Interviewer: The target is a DUF3343 domain-containing protein from Anaerococcus: MKGGFMNVVVGFDTTSEAILTEEFFKEKDLKGELIPIPDELGAGCGLCYKFFTDNEEEIRKIMEENELSFSIIKVMEV

The starting minibinder is: DREAKEIIKKVEEVLKKLEIKLRKKGMEKFFEELQRNFENFVEEIRNAPSYEERSFQVLLLKKYYKILERFLKSQ

Backbone model:
């Protein structure tokens, strides 16, 4: 790690998926925000959700348990 | 209907402003994605099979508008 924070970033195929994810997490203790998709994540709806944690397993579990669809999940510096 | 037409117009207006700012920042690809997302919402609203699905798509478009406003404010 080259001196930056690592964050779980989730990308989506559709804008609806991105919006529903933000709606789910906006009132949870686990903080996050919608950001423009970083170039290295490639295509999709152009939005991704950045969580202020690096715990990919936790985020994946929460999203899958709550039927929140996504196309990619990655830990990266953003 | 009136509610759908009103939000569509608002998103058109915010996207025009965003286009100017995002192109200046070299973020044309991101703007084109935002525009395409909007066009998809309009298609879903037009093609909605029920009042409930149409109302849901309109609600999502209103939330999309708020997201776009945040991006515009941050530019």
């Amino acid at each position: 790690m080259k001196g930056g924070f690592m964050n779980v970033v989730v990308g989506f195929d559709t804008t609806s998926e991105a919006i529903l994810t933000e709606e789910f997490f906006k009132e949870k203790d686990l903080k996050g925000e919608l950001i423009p998709i970083p170039d290295e994540l490639g295509a999709g709806c152009g939005l991704c959700y950045k969580f202020f944690t690096d715990n990919e397993e936790e985020i994946r579990k929460i999203m899958e348990e709550n039927e929140l669809s996504f196309s990619i999940i990655k830990v990266m510096e953003v | 209907d009136r509610e759908a037409k009103e939000i569509i117009k608002k998103v058109e207006e915010v996207l025009k402003k965003l286009e100017i700012k995002l192109r200046k920042k070299g973020m044309e690809k991101f703007f084109e994605e935002l525009q395409r997302n909007f066009e998809n919402f309009v298609e879903e609203i037009r093609n909605a099979p029920s009042y409930e699905e149409r109302s849901f798509q309109v609600l999502l478009l209103k939330k999309y508008y708020k997201i776009l406003e945040r991006f515009l404010k941050s530019q």

Designer: All structures and binding outcomes here are computed, not measured.

Interviewer: What happens with aspartate in place of the binder's Glu33 and proline in place of Gln75?

Designer: Predicted binding improves, making this design the incumbent, on which further mutations build. The shorter Asp33 still rests against target Gly46, Pro75 makes no lasting contact, and binder Met27 now meets target Pro36. Neither mutation can be credited alone.

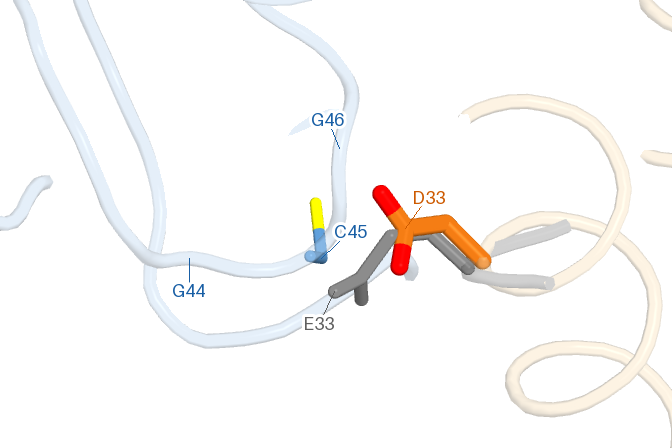
Aspartate in place of Glu33 near target Gly46, with the old side chain gray, the new orange and target residues blue. These views use one predicted model apiece and draw its polar contacts as dashes; some don't hold up in repeat predictions, and the text doesn't count them.

Interviewer: And glycine in place of Arg36, with phenylalanine in place of Leu60?

Designer: The pair is predicted to be neutral, so the incumbent stays. Phe60 presses against target Ser16, Ile19 and Leu20, which leucine only grazes. However, binder Phe41 and Tyr64 lose target Ile19, perhaps cancelling the gain.

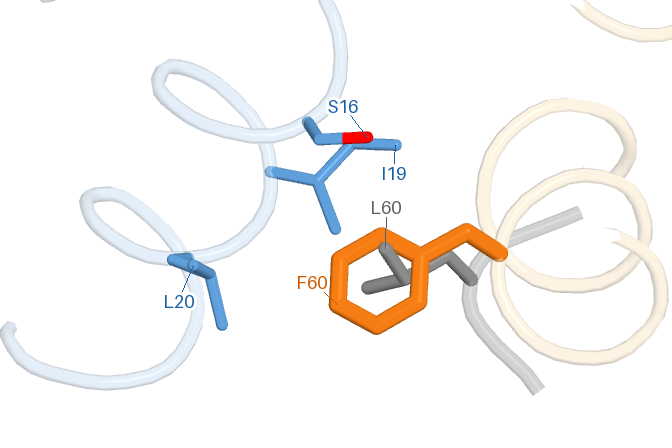
Phenylalanine in place of Leu60, with target Ser16, Ile19 and Leu20.

Interviewer: Isoleucine in place of Asn37, and histidine in place of Arg70?

Designer: Predicted binding is greatly reduced. Isoleucine touches target Thr15 and Leu47 but cannot reproduce asparagine's hydrogen bonds to target Thr15 and the Cys45 backbone. Histidine loses the salt bridge to target Glu22. Either polar loss could matter.

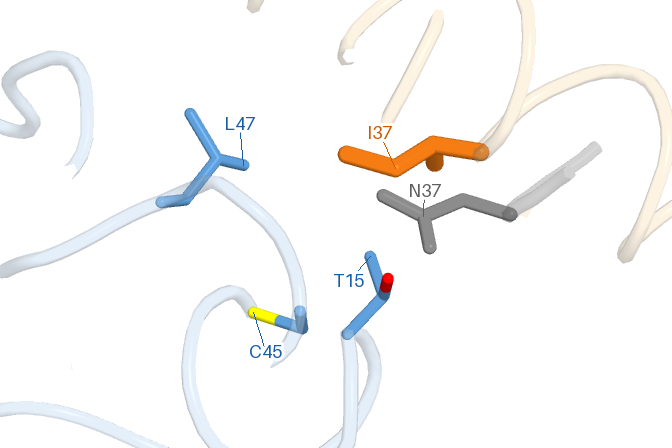
Isoleucine in place of Asn37, with target Thr15, Cys45 and Leu47.

Interviewer: What about glutamate in place of Phe30, alanine in place of Arg70 and isoleucine in place of Phe71?

Designer: They are predicted to be highly deleterious, and no reliable bound arrangement emerges. Both rings covering target Pro36 and Leu47 are gone, along with a salt bridge, and glutamate probably suits that nonpolar patch poorly.

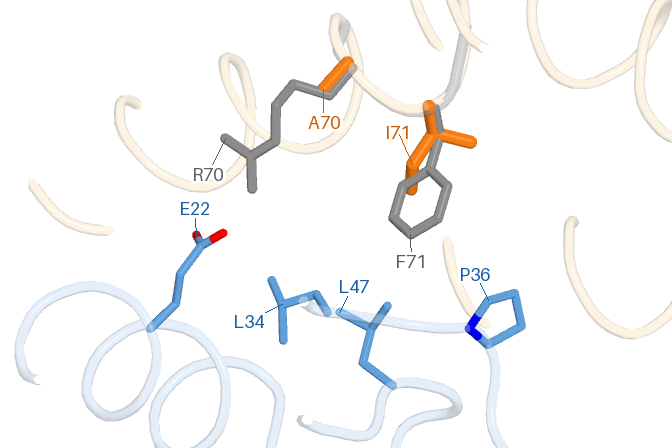
Isoleucine in place of Phe71 and alanine in place of Arg70, overlaid on the incumbent's pose by target Glu22, Pro36 and Leu47.

Interviewer: Leucine in place of Phe30, isoleucine in place of Phe41 and tyrosine in place of Phe71?

Designer: These are predicted to weaken binding sharply, leaving the binder's placement uncertain. In the incumbent, Phe41 covers target Thr15 and Ile19 while the other rings share target Pro36 and Leu47. The replacements remain largely hydrophobic, suggesting that shape matters too.

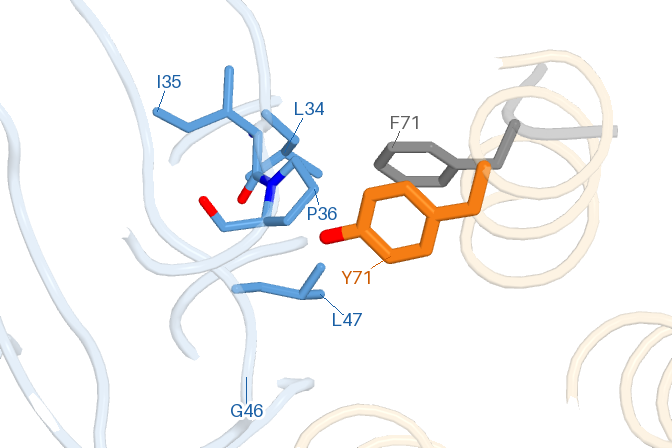
Tyrosine in place of Phe71, with target Leu34, Pro36 and Leu47.

Interviewer: Alanine in place of Phe41, tyrosine in place of Phe56 and leucine in place of Phe71?

Designer: Predicted binding is much reduced. The smaller Ala41 and Leu71 lose their predecessors' packing, while Tyr56 merely brushes target Leu20. Binder Arg70 also approaches target Lys26, possibly adding repulsion.

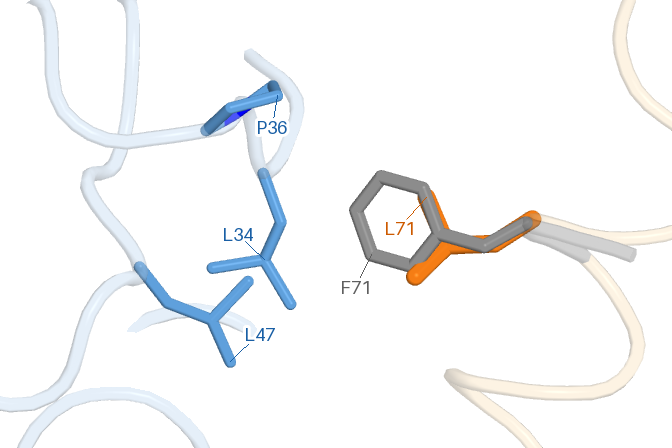
Leucine in place of Phe71, with target Leu34, Pro36 and Leu47.

Interviewer: How does tyrosine in place of Phe30 fare, with phenylalanine in place of Tyr64?

Designer: The combination is predicted to be strongly deleterious, with no dependable complex to inspect. One ring gains a hydroxyl where the incumbent meets target Pro36 and Leu47; the other loses one by target Thr15 and Ile19. Burying the new hydroxyl may be costly.

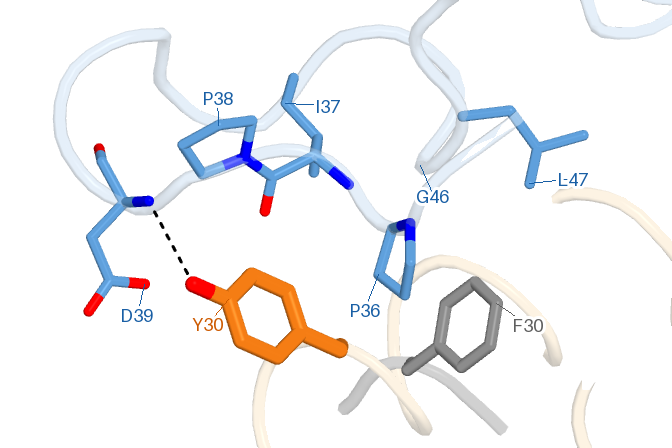
Tyrosine in place of Phe30, with target Pro36, Gly46 and Leu47.

Interviewer: Isoleucine in place of Phe30, and tyrosine in place of Leu60?

Designer: That is predicted to weaken binding greatly. Ile30 keeps target Pro36 but loses Leu47, and binder Met27 and Phe41 lose target Pro36 and Ile19, respectively. Tyr60's fuller packing against target Ser16, Ile19 and Leu20 apparently cannot compensate.

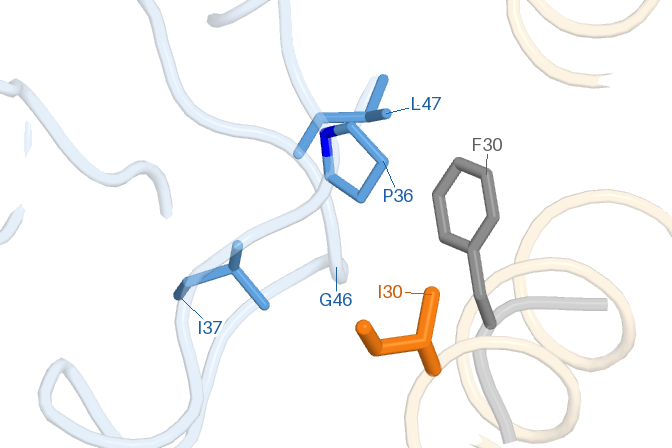
Isoleucine in place of Phe30, with target Pro36 and Leu47.

Interviewer: Methionine in place of Phe56, and alanine in place of Ile67?

Designer: Predicted binding is sharply reduced. Position 56 has no lasting contact either way, but Ala67 scarcely reaches target Leu34, and binder Phe41 loses target Ile19. The missing bulk at 67 is a plausible cause.

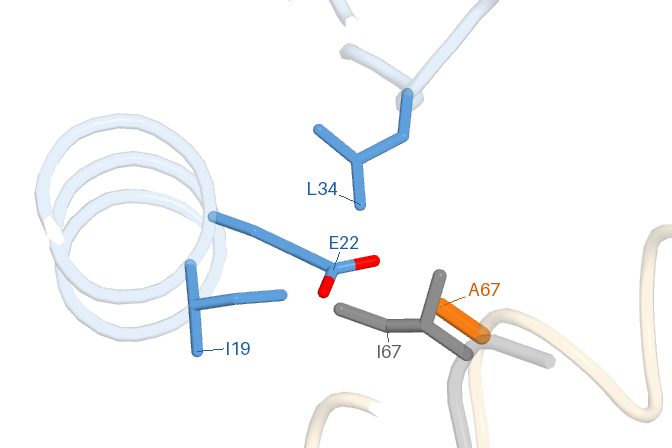
Alanine in place of Ile67, with target Ile19, Glu22 and Leu34.

Interviewer: Suppose we put asparagine in place of Asp33, and glutamate in place of both Leu60 and Arg70?

Designer: This is predicted to be very deleterious, and the binding geometry is unresolved. Glu70 would probably repel target Glu22, arginine's former partner, while Glu60 would bring charge beside the target's nonpolar Ile19 and Leu20.

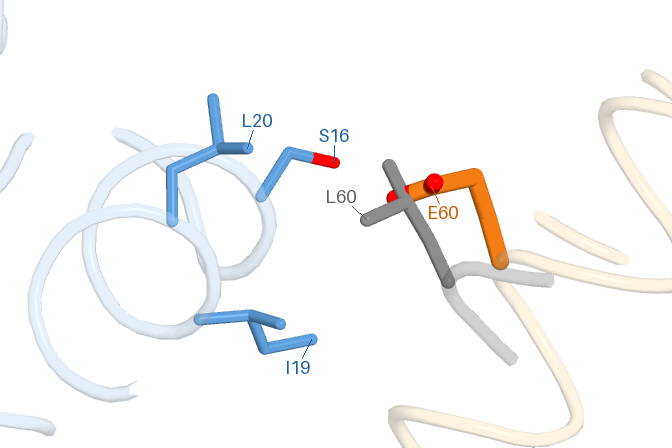
Glutamate in place of Leu60, with target Ser16, Ile19 and Leu20.

Interviewer: Methionine in place of Asn37, leucine in place of Arg70 and glutamate in place of Phe71?

Designer: Predicted binding is heavily reduced, without a trustworthy pose. The chemistry seems reversed: target Thr15 and Glu22 have their polar partners made nonpolar, while target Pro36 and Leu47 are offered a charge instead of a ring.

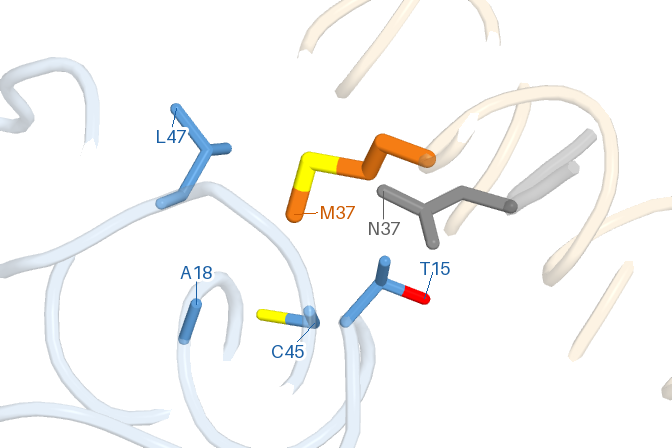
Methionine in place of Asn37, with target Thr15, Cys45 and Leu47.

Interviewer: Tyrosine in place of Phe30, arginine in place of Lys63 and leucine in place of Phe71?

Designer: Together they are predicted to weaken binding severely, and the new contacts are uncertain. Arginine retains the charge that pairs with target Glu23, so I suspect the two mutations facing target Pro36 and Leu47.

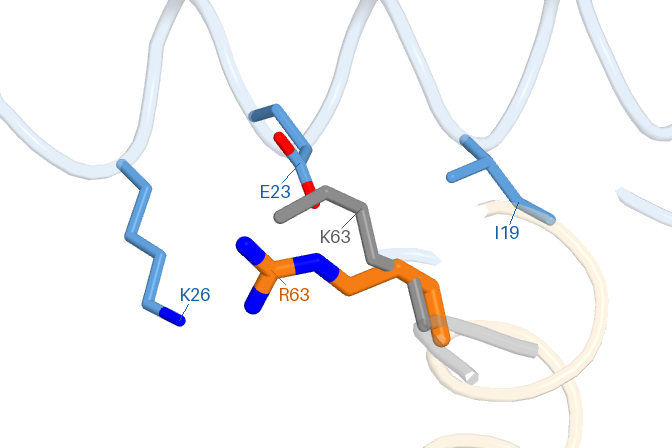
Arginine in place of Lys63, with target Ile19, Glu23 and Lys26.

Interviewer: And tyrosine in place of Lys63, with lysine in place of Ile67?

Designer: Predicted binding is greatly reduced, with no convincing placement. Tyrosine cannot form the salt bridge to target Glu23, and lysine probably makes a poor substitute for isoleucine against the target's hydrophobic Leu34.

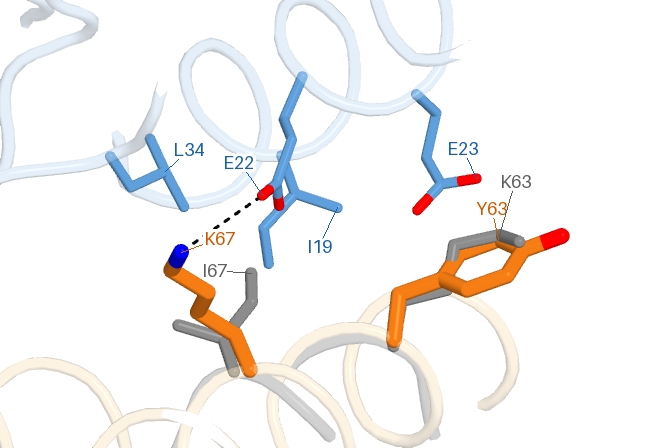
Lysine in place of Ile67 and tyrosine in place of Lys63, with target Ile19, Glu22, Glu23 and Leu34.

Interviewer: Alanine in place of Phe41, phenylalanine in place of Leu60 and glutamine in place of Arg70?

Designer: The set is predicted to be highly deleterious. Ala41 loses target Thr15 and Ile19, and Gln70 loses target Glu22. Phe60 reaches target Thr15, Ser16 and Ile19, but that seems insufficient to replace a ring and a salt bridge.

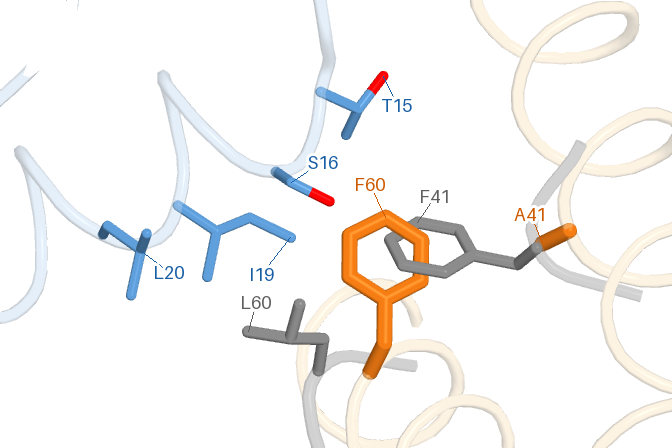
Phenylalanine in place of Leu60 and alanine in place of Phe41, with target Thr15, Ser16 and Ile19.

Interviewer: What about isoleucine in place of both Met27 and Leu60?

Designer: Predicted binding is much reduced. Ile27 loses target Pro36, although Ile60 settles against target Leu20 and binder Ile67 gains target Ile19. Methionine's reach may matter, but the contacts hardly explain so large a drop.

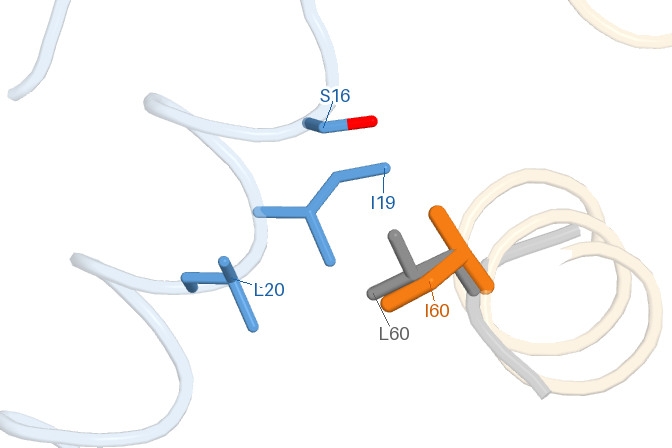
Isoleucine in place of Leu60, with target Ser16, Ile19 and Leu20.

Interviewer: Asparagine in place of Arg36, and tryptophan in place of Phe71?

Designer: The pair is predicted to weaken binding. Trp71 keeps target Leu47 but trades Pro36 for Leu34, so the larger ring may fit less well. Asn36 gives up a glancing contact with target Gly44.

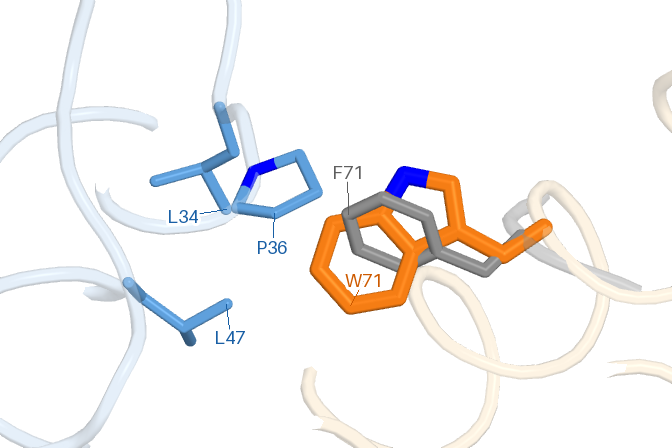
Tryptophan in place of Phe71, with target Leu34, Pro36 and Leu47.

Interviewer: Serine in place of Asn37, tyrosine in place of Leu59 and phenylalanine in place of Tyr64?

Designer: These are predicted to strengthen binding, and this design becomes the incumbent. Ser37 keeps the hydrogen bond to target Thr15, though not to Cys45, and Phe64 still covers target Thr15 and Ile19. Tyr59 newly grazes target Glu23, and binder Phe56 gains target Leu20. No mutation earns sole credit, but tolerance of Phe64 here points toward Tyr30 as the problem in their earlier pairing.

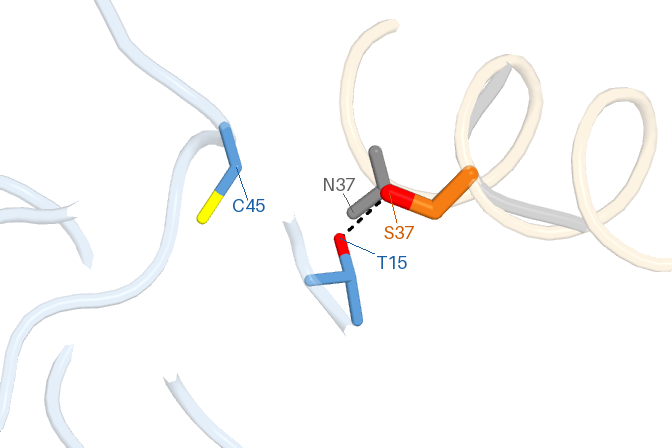
Serine in place of Asn37, with target Thr15 and Cys45.

Interviewer: Which design is best overall?

Designer: That one, with predicted binding greatly improved over the start. It carries Asp33, Ser37, Tyr59, Phe64 and Pro75: DREAKEIIKKVEEVLKKLEIKLRKKGMEKFFEDLQRSFENFVEEIRNAPSYEERSFQVYLLKKFYKILERFLKSP

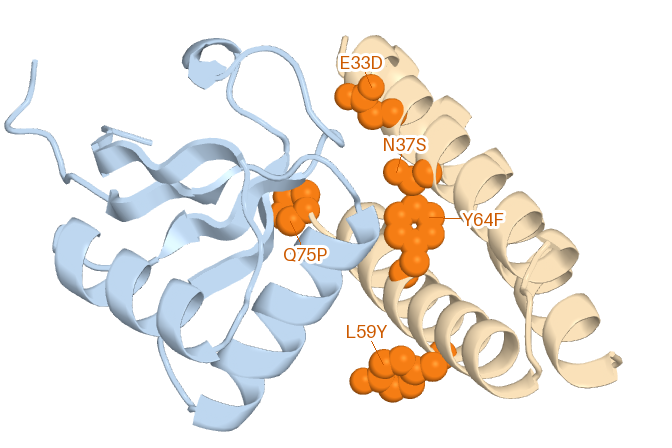
The final complex, with the target pale blue, the binder pale orange and side chains that differ from the start as orange spheres.

Interviewer: What does this target want from a binder?

Designer: The mutations come in groups, so individual roles are inferred. The predictions favor phenylalanines at binder positions 30 and 71 over target Pro36 and Leu47, with Met27 alongside. They also favor aromatic rings at 41 and 64 against target Thr15 and Ile19, and Ile67 against target Leu34, with Phe56 and Leu60 covering target Leu20.

Around that packing, they favor a small hydrogen-bonding residue at 37 for target Thr15, and positive Lys63 and Arg70 for target Glu23 and Glu22, respectively. They disfavor putting charge on the hydrophobic patches, resizing or hydroxylating the rings at 30 and 71, shrinking 41 or 67, and giving up either salt bridge.